# Reading a minibinder's interface with a DUF6884 domain-containing protein

The starting design is a 66-residue minibinder whose second and third helices lie against a DUF6884 domain-containing protein. Structures and outcomes here are computed rather than measured, with each mutation's effect inferred from how a model rates the predicted interface.

Target sequence: MSTTQREVGLVSCVKSKHDEPTVPKDLYTSTYFAKMRAYAEQEHDDWWILSAKHGLLAPDGPPIAPYDETLSGARKARKREWADRVVDDLDDAGLLAEDVRLVVYAGRDYYEELLPLLSETPVAAVEIPTEGLQIGKTLAWYTDRIDV

Starting design: EEPSAFPLEDLDLEGFDDMIKQYKNAEEFIKEMKEMLKDMGDFTDEEFAQMIAALRAYAEKKFSEQ

Here is the predicted structure of the unmutated complex.
């Protein structure tokens, strides 16, 4: 039996990056990003990057330059403008469909303005597995599920 | 309540208990935490050092109780 639903992971970018143009999935050098990527690749049909600079970013797309833009500590208006762009990008990519389940791997600065907007779309579900977890519990969540 | 951009006061040391159990000593735990935590928040170098110092003290205490 084939499922009619597509699970799509959305993985937030991080600050630590290679210092030259790099394919998006390989641009981010932190162990934290590596764990989010590894879990999303393990669990889902597709995954995309939530980039502070580029919005929705294909992980296998053309090389992109390192950048300093971040949502960490950003004002609400900046986060909302970014979230509006991400929703538009998801729509353009065909990911706001009734057969799509979105699974978001991100901290509060990336998901807090995005989640309300996604809740107004026709997607089958929006899940944020580490929602509300403090930093140590977030790390344990990934480590417990990747090291099987 | 939304965590601040300075999560040092929001740092739940007990929240690391499950991670601590996965390492054989405090040194190995802190080595990994430095690499993972540097990208999870908007820390100055000083704030990061203070967070790591608090975690090290906590982990050393937890490992001494085993």
């Amino acid at each position: 039996m084939s499922t009619t639903q597509r699970e799509v992971g959305l993985v937030s970018c991080v600050k630590s990056k290679h210092d030259e143009p790099t394919v998006p999935k390989d641009l981010y050098t932190s162990t934290y990003f590596a764990k989010m990527r590894a879990y999303a690749e393990q669990e889902h049909d597709d995954w995309w990057i939530l980039s502070a600079k580029h919005g929705l970013l294909a992980p296998d797309g053309p090389p992109i330059a390192p950048y300093d833009e971040t949502l960490s500590g950003a004002r609400k208006a900046r986060k909302r403008e970014w979230a509006d762009r991400v929703v538009d990008d998801l729509d353009d990519a065909g990911l706001l469909a009734e057969d799509v389940r979105l699974v978001v791997y991100a901290g509060r600065d990336y998901y807090e303005e995005l989640l309300p907007l996604l809740s107004e779309t026709p997607v089958a579900a929006v899940e944020i597995p580490t929602e509300g977890l403090q930093i140590g519990k977030t790390l344990a969540w990934y480590t417990d599920r990747i090291d099987v | 309540e939304e965590p601040s951009a300075f999560p040092l006061e929001d740092l739940d040391l007990e929240g690391f208990d499950d991670m601590i159990k996965q390492y054989k000593n405090a040194e190995e735990f802190i080595k990994e935490m430095k690499e993972m935590l540097k990208d999870m928040g908007d820390f100055t170098d000083e704030e990061f050092a203070q967070m790591i110092a608090a975690l090290r003290a906590y982990a050393e205490k937890k490992f001494s109780e085993q």

Binder F16, M19, L37 and M40 gather around the target helix bearing I135, G136, T138 and L139. Binder D39 hydrogen-bonds to target loop residue S16, and binder D42 forms a salt bridge with target K15. Each step mutates the parent sequence, meaning the best binder so far.

## 1. What does L37→F + M40→V do?

The pair scores below the starting design, which remains the parent. In helix 3, L37 rests on target I135 and L139, while M40 touches both of these plus target Y32 and T138. The mutant cannot be placed reliably, so its contacts are unknown. A bulkier ring at 37, a shorter side chain at 40, or both may spoil the fit.

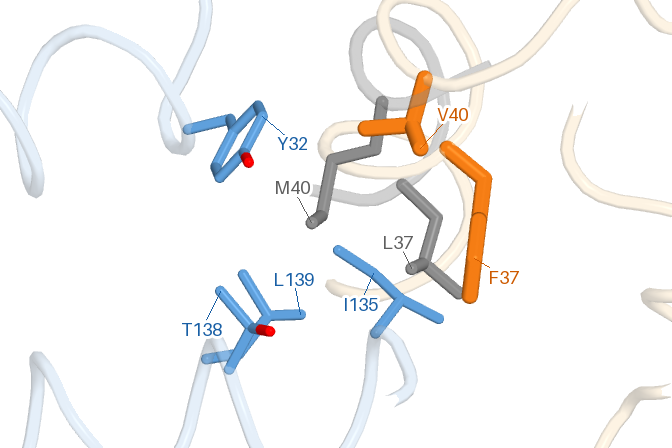
L37→F + M40→V near target Y32, I135, T138 and L139, with old side chains in gray, new ones in orange and target residues in blue. Dashes in these pictures mark polar contacts in a single prediction; a bond that most other predictions lack is treated as absent in the text.

## 2. How does D12→G fare?

It brings a predicted gain and becomes the parent sequence. Loop residue D12 leans on target Q134, whereas glycine only grazes Q134, G136 and K137. The binder's preceding backbone, however, gains hydrogen bonds: E9 to target Q134, D10 to target I135 and L11 to target G136. Glycine's small size and flexibility probably let this stretch settle, outweighing some packing lost elsewhere.

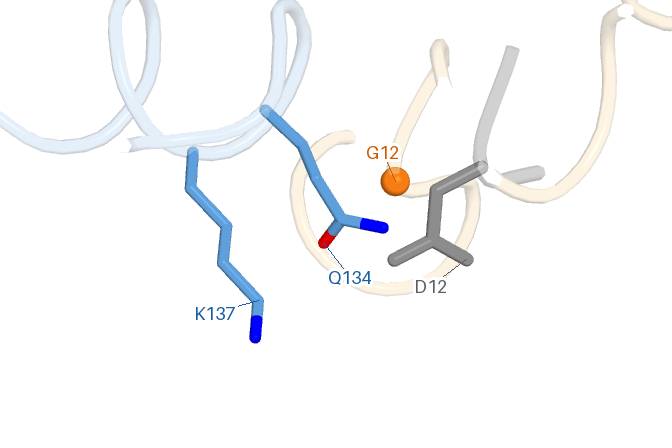
D12→G beside target Q134 and K137.

## 3. What follows from L11→R + E14→Y + F16→M?

Predicted binding is reduced, and the parent stays. R11 lacks L11's backbone bond to target G136, although binder G12 picks one up. In helix 2, Y14 trades a salt bridge with target K137 for packing on Q134, and M16 only brushes target G136 and L139, where F16 sits firmly. The backbone bonds from binder E9 and D10 also disappear. Any of the mutations could be responsible.

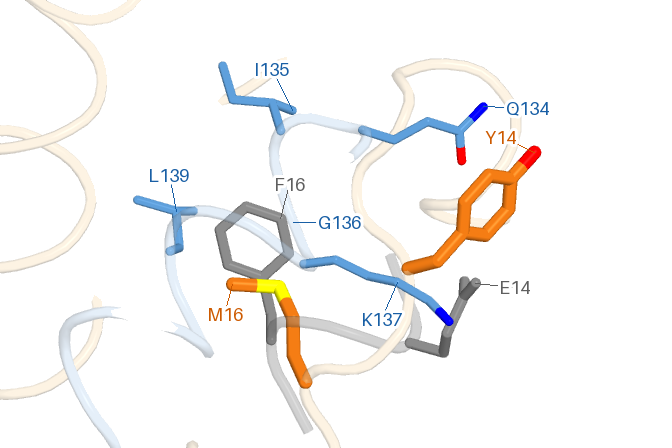
E14→Y + F16→M near target Q134, I135, G136, K137 and L139.

## 4. What is the effect of E9→L + G41→D?

This variant underperforms in silico and is set aside. In helix 1, L9 loses the backbone hydrogen bond that E9 makes to target Q134. Loop residue G41 skims target K15 and S72, while its replacement puts a negative charge near target D109. The lost bond and charge repulsion are both plausible causes.

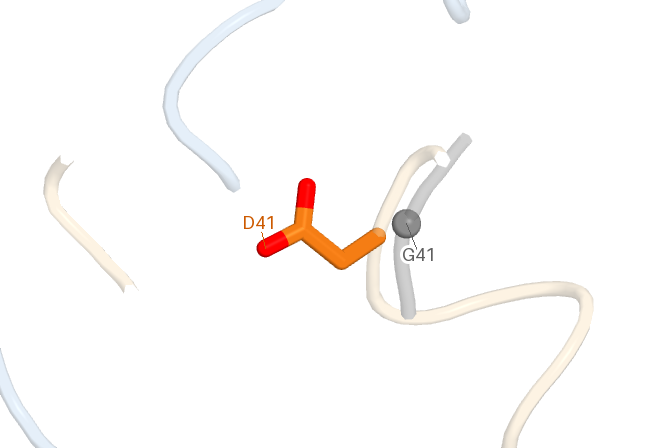
G41→D, with no target residue near enough to be drawn.

## 5. How does E9→D + D10→Q compare?

It scores above the parent, and both mutations are kept. These helix 1 positions make the same backbone hydrogen bonds as before, to target Q134 and I135 respectively. The pair shortens one side chain and removes a negative charge, but the contacts do not explain the gain.

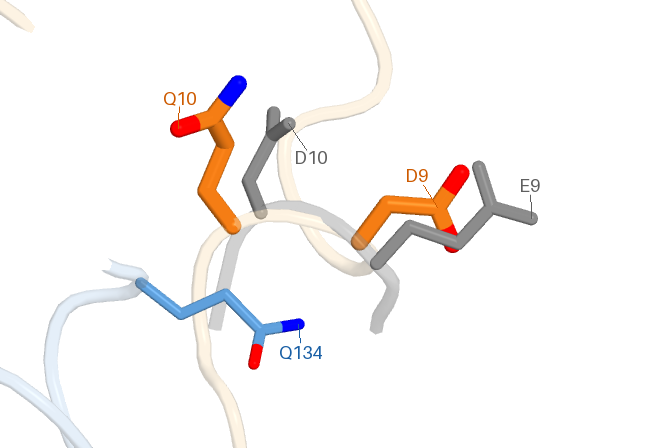
E9→D + D10→Q beside target Q134.

## 6. What happens with E32→H + M36→L + M40→Y?

The combination is predicted to diminish binding, so the parent stands. In helix 3, H32 loses E32's hydrogen bond to target T31. L36 keeps target L139 but no longer reaches T31 or Y32. Y40 still touches target Y32 and I135 and hydrogen-bonds to T138, but gives up L139. The new bond apparently cannot offset the combined losses.

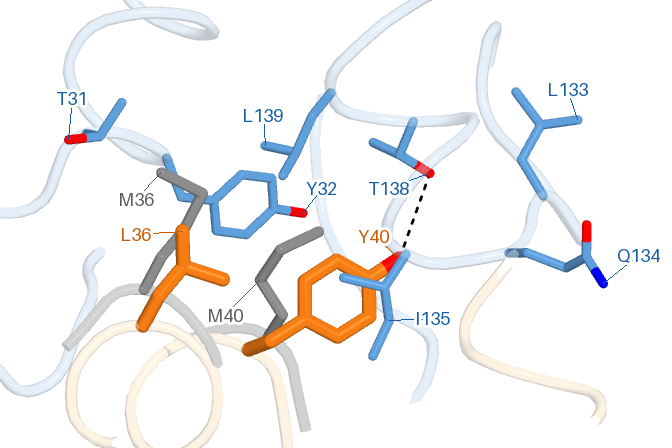
M36→L + M40→Y near target T31, Y32, I135, T138 and L139.

## 7. What does F16→I change?

The result is a predicted loss, and F16 stays. Its ring lies against target G136 and L139, whereas isoleucine hardly reaches G136. The backbone bond from binder Q10 to target I135 also goes. Glycine leaves an exposed patch on a helix that a broad, flat ring may cover well, which would also fit methionine's sparse contact in step 3.

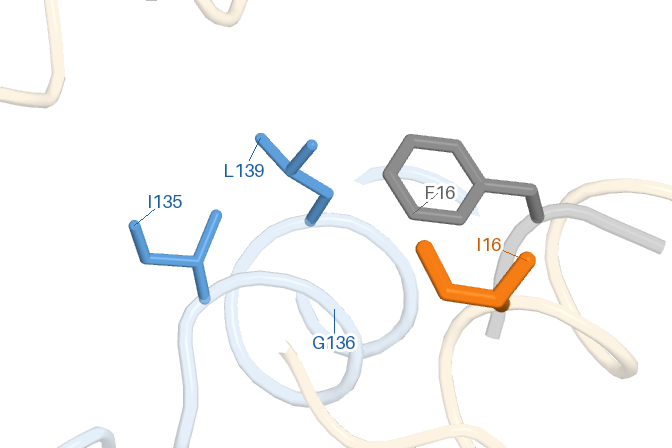
F16→I next to target I135, G136 and L139.

## 8. Where does P7→I + M36→E + F63→M land?

It outperforms the parent in silico, and all three mutations carry forward. Positions 7 and 63, in helices 1 and 4, have no lasting target contact before or after. E36 preserves methionine's packing on target T31, Y32 and L139, adding a hydrogen bond to T31 and a salt bridge with K35. Glutamate seems suited to this partly polar patch, though its contribution is not isolated.

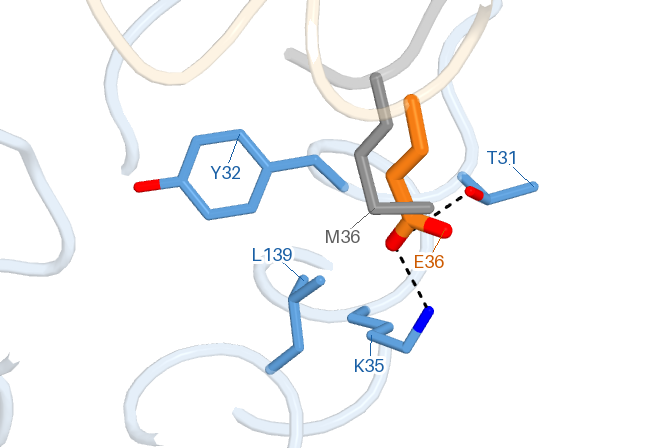
M36→E among target T31, Y32, K35 and L139.

## 9. What comes of E36→F + D39→E?

Predicted binding is essentially unchanged, and the parent is retained. F36 packs on target Y32 and L139 but gives up the polar links to T31 and K35. E39 keeps its hydrogen bonds to target K15 and S16, loses the one to S30 and reaches Y32. Binder F16 and L37 gain contact with target I135, so added packing may balance the lost polar contacts.

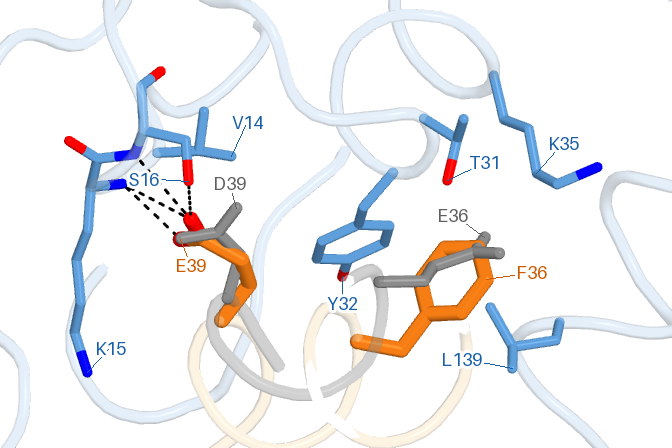
E36→F + D39→E near target V14, K15, S16, T31, Y32, K35 and L139.

## 10. How does E36→A + M40→S perform?

The pair scores below the parent and is dropped. A36 retains only target L139, losing the hydrogen bond and salt bridge. S40 touches only target Y32, leaving I135, T138 and L139. These short side chains probably leave the interface underfilled, though their effects cannot be separated.

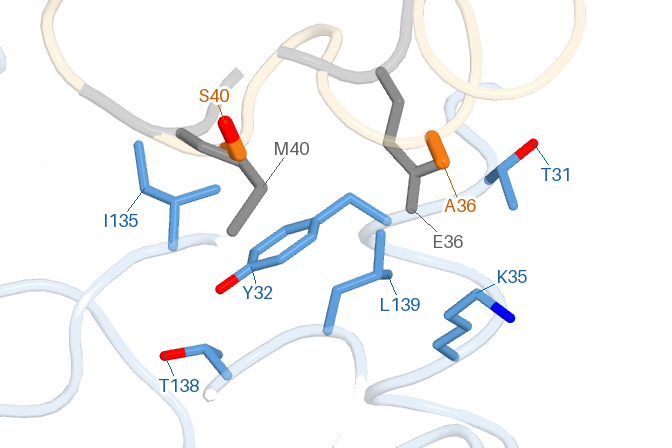
E36→A + M40→S near target T31, Y32, K35, I135, T138 and L139.

## 11. What does A53→E do?

The mutant scores about level with the parent, so A53 stays. Neither residue makes steady target contact from this helix 4 position, which probably explains why the added charge matters little.

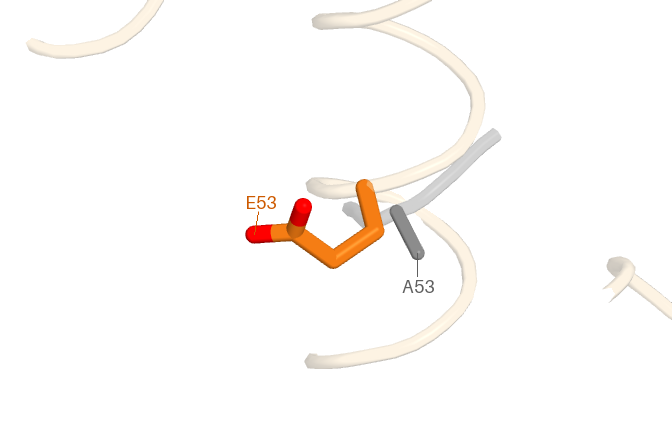
A53→E, with no target residue close enough to show.

## 12. How does E32→Y fare?

This mutation is predicted to boost binding and joins the parent sequence. Binder E32 by now only grazes target T31, and tyrosine makes no consistent target contact, so any benefit seems indirect. Binder M33 gains packing on target L139 and binder D39 on target S16, while binder E36 loses its hydrogen bond to target T31. Binder D18 leaves the like-charged target D144, but binder D42 approaches target D109. These mixed shifts offer no clear cause.

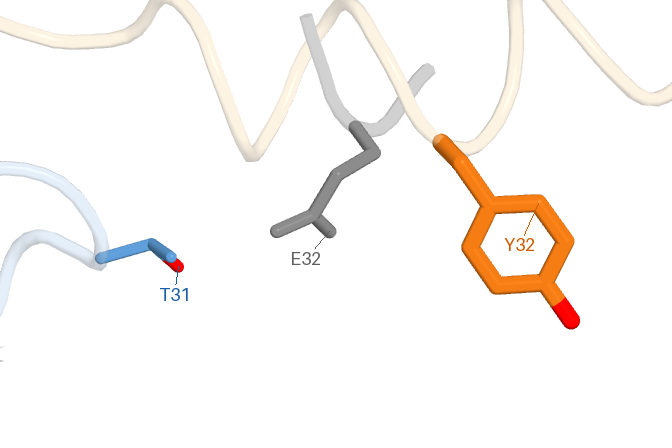
Binder E32→Y near target T31.

## 13. What is the effect of F48→M?

There is no appreciable predicted change, and F48 is kept. This helix 4 position stays off the target with either side chain. Elsewhere, binder F16 gains packing on target I135 while binder E36 loses its links to target K35 and L139, shifts that may cancel out.

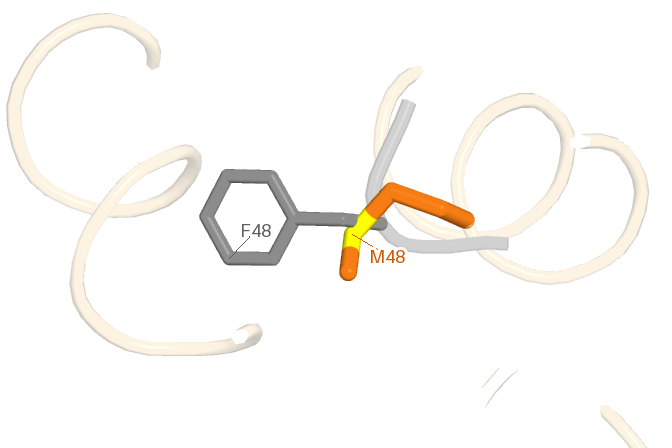
F48→M, with no target residue within drawing range.

## 14. What follows from P3→F + Q50→M?

The model gives a predicted loss, leaving the parent in place. Neither position 3, in the opening loop, nor position 50, in helix 4, holds onto the target before or after. Binder M33 and E36 lose packing on target L139, although E36 regains its hydrogen bond to target T31. The contacts do not show how these mutations cause the decline.

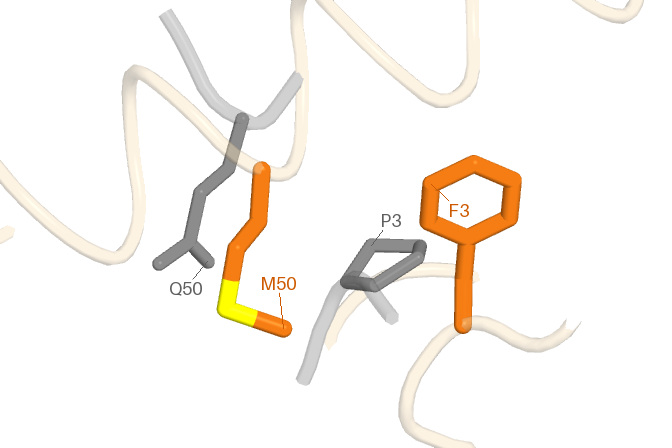
P3→F + Q50→M, with no target residue near enough to appear.

## 15. How does E35→I + L37→V compare?

Predicted binding is improved, and the pair enters the parent sequence. In helix 3, E35 only brushes target T31, while I35 packs on target S30. L37's faint contact with target I135 and L139 disappears with valine. Binder E36 gains target S30 but loses K35 and L139, and binder F16 gains target I135. The helix may sit more snugly against the S30 loop, though neither mutation can be credited alone.

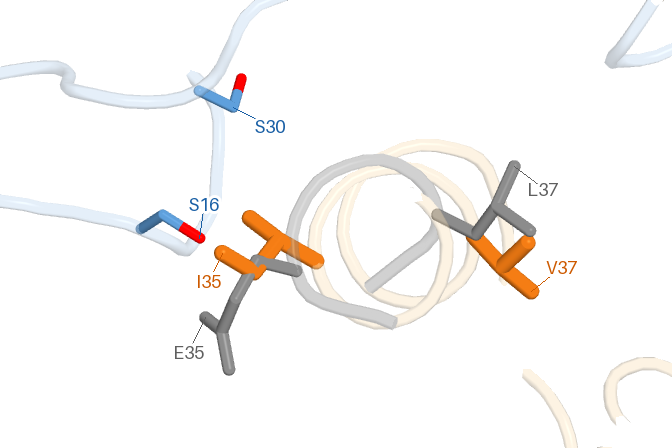
E35→I + L37→V near target S16 and S30, with the old binder laid onto the new pose.

## 16. What happens with L11→M?

Methionine underperforms in silico, so L11 remains. Both residues make the same backbone hydrogen bond from helix 1 to target G136, leaving the loss unexplained by contacts. Leucine's branched shape may support this stretch better than a flexible, unbranched chain.

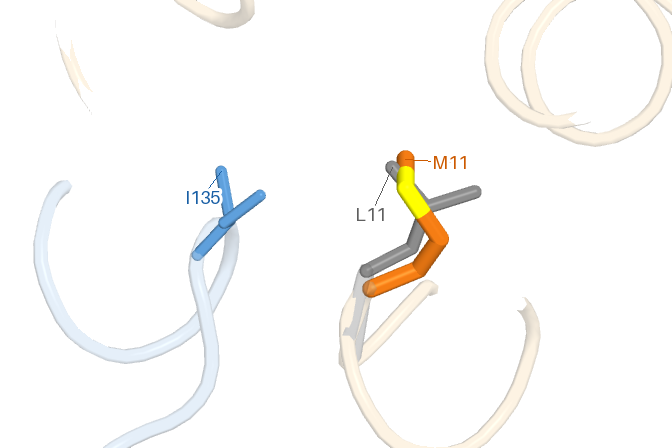
L11→M beside target I135.

## 17. What does M40→L change?

Leucine scores below methionine and is not adopted. It keeps target Y32, I135 and L139 but loses T138. Methionine's long, flexible side chain probably spans this pocket better, an inference consistent with the losses seen when valine, tyrosine or serine came with other mutations.

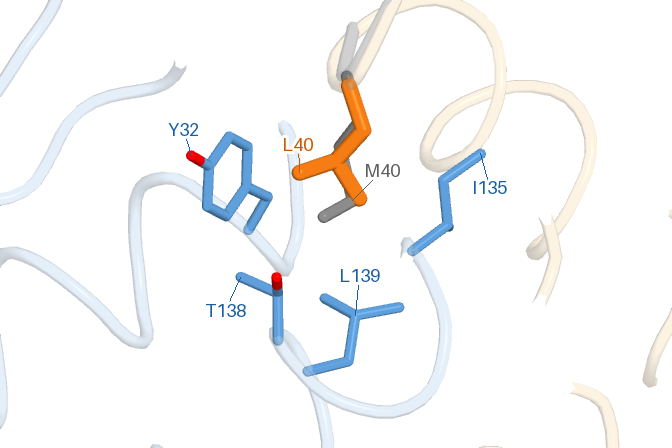
M40→L among target Y32, I135, T138 and L139.

## The resulting design

The best design is the one from step 15, which scores far above the start and has a confidently predicted interface. It carries P7→I + E9→D + D10→Q + D12→G + E32→Y + E35→I + M36→E + L37→V + F63→M.

Final sequence: EEPSAFILDQLGLEGFDDMIKQYKNAEEFIKYMKIEVKDMGDFTDEEFAQMIAALRAYAEKKMSEQ

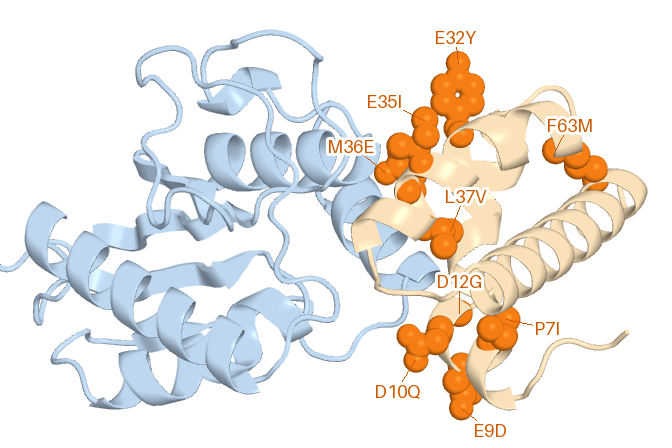
The whole final complex, with the target in pale blue, the binder in pale orange and side chains that differ from the start as orange spheres.

## What this target wants from a binder

The predictions favor a binder backbone that hydrogen-bonds from positions 9–11 to target Q134, I135 and G136, with leucine at 11 and glycine at 12. Along that target helix, they favor an aromatic ring at binder position 16 over I135 and G136, and methionine at 40 reaching target Y32, I135, T138 and L139. Binder M19 and F43 add hydrophobic packing, though neither is varied.

The neighboring patch is more polar. An acidic residue at binder position 39 hydrogen-bonds to target K15 and S16, joined by backbone bonds from binder K38 and G41 to target K15. Binder I35 and E36 cover target S30, with E36 also bonding to target T31. Phenylalanine at 36 appears tolerable alongside glutamate at 39, and tyrosine is preferred to glutamate at binder position 32 despite making no steady contact.

The predictions argue against replacing binder L11, F16 or M40 with even the similar hydrophobic residues tried. On less direct evidence, they also discourage shrinking binder positions 36 and 40 together or placing an acid at binder position 41, near target D109.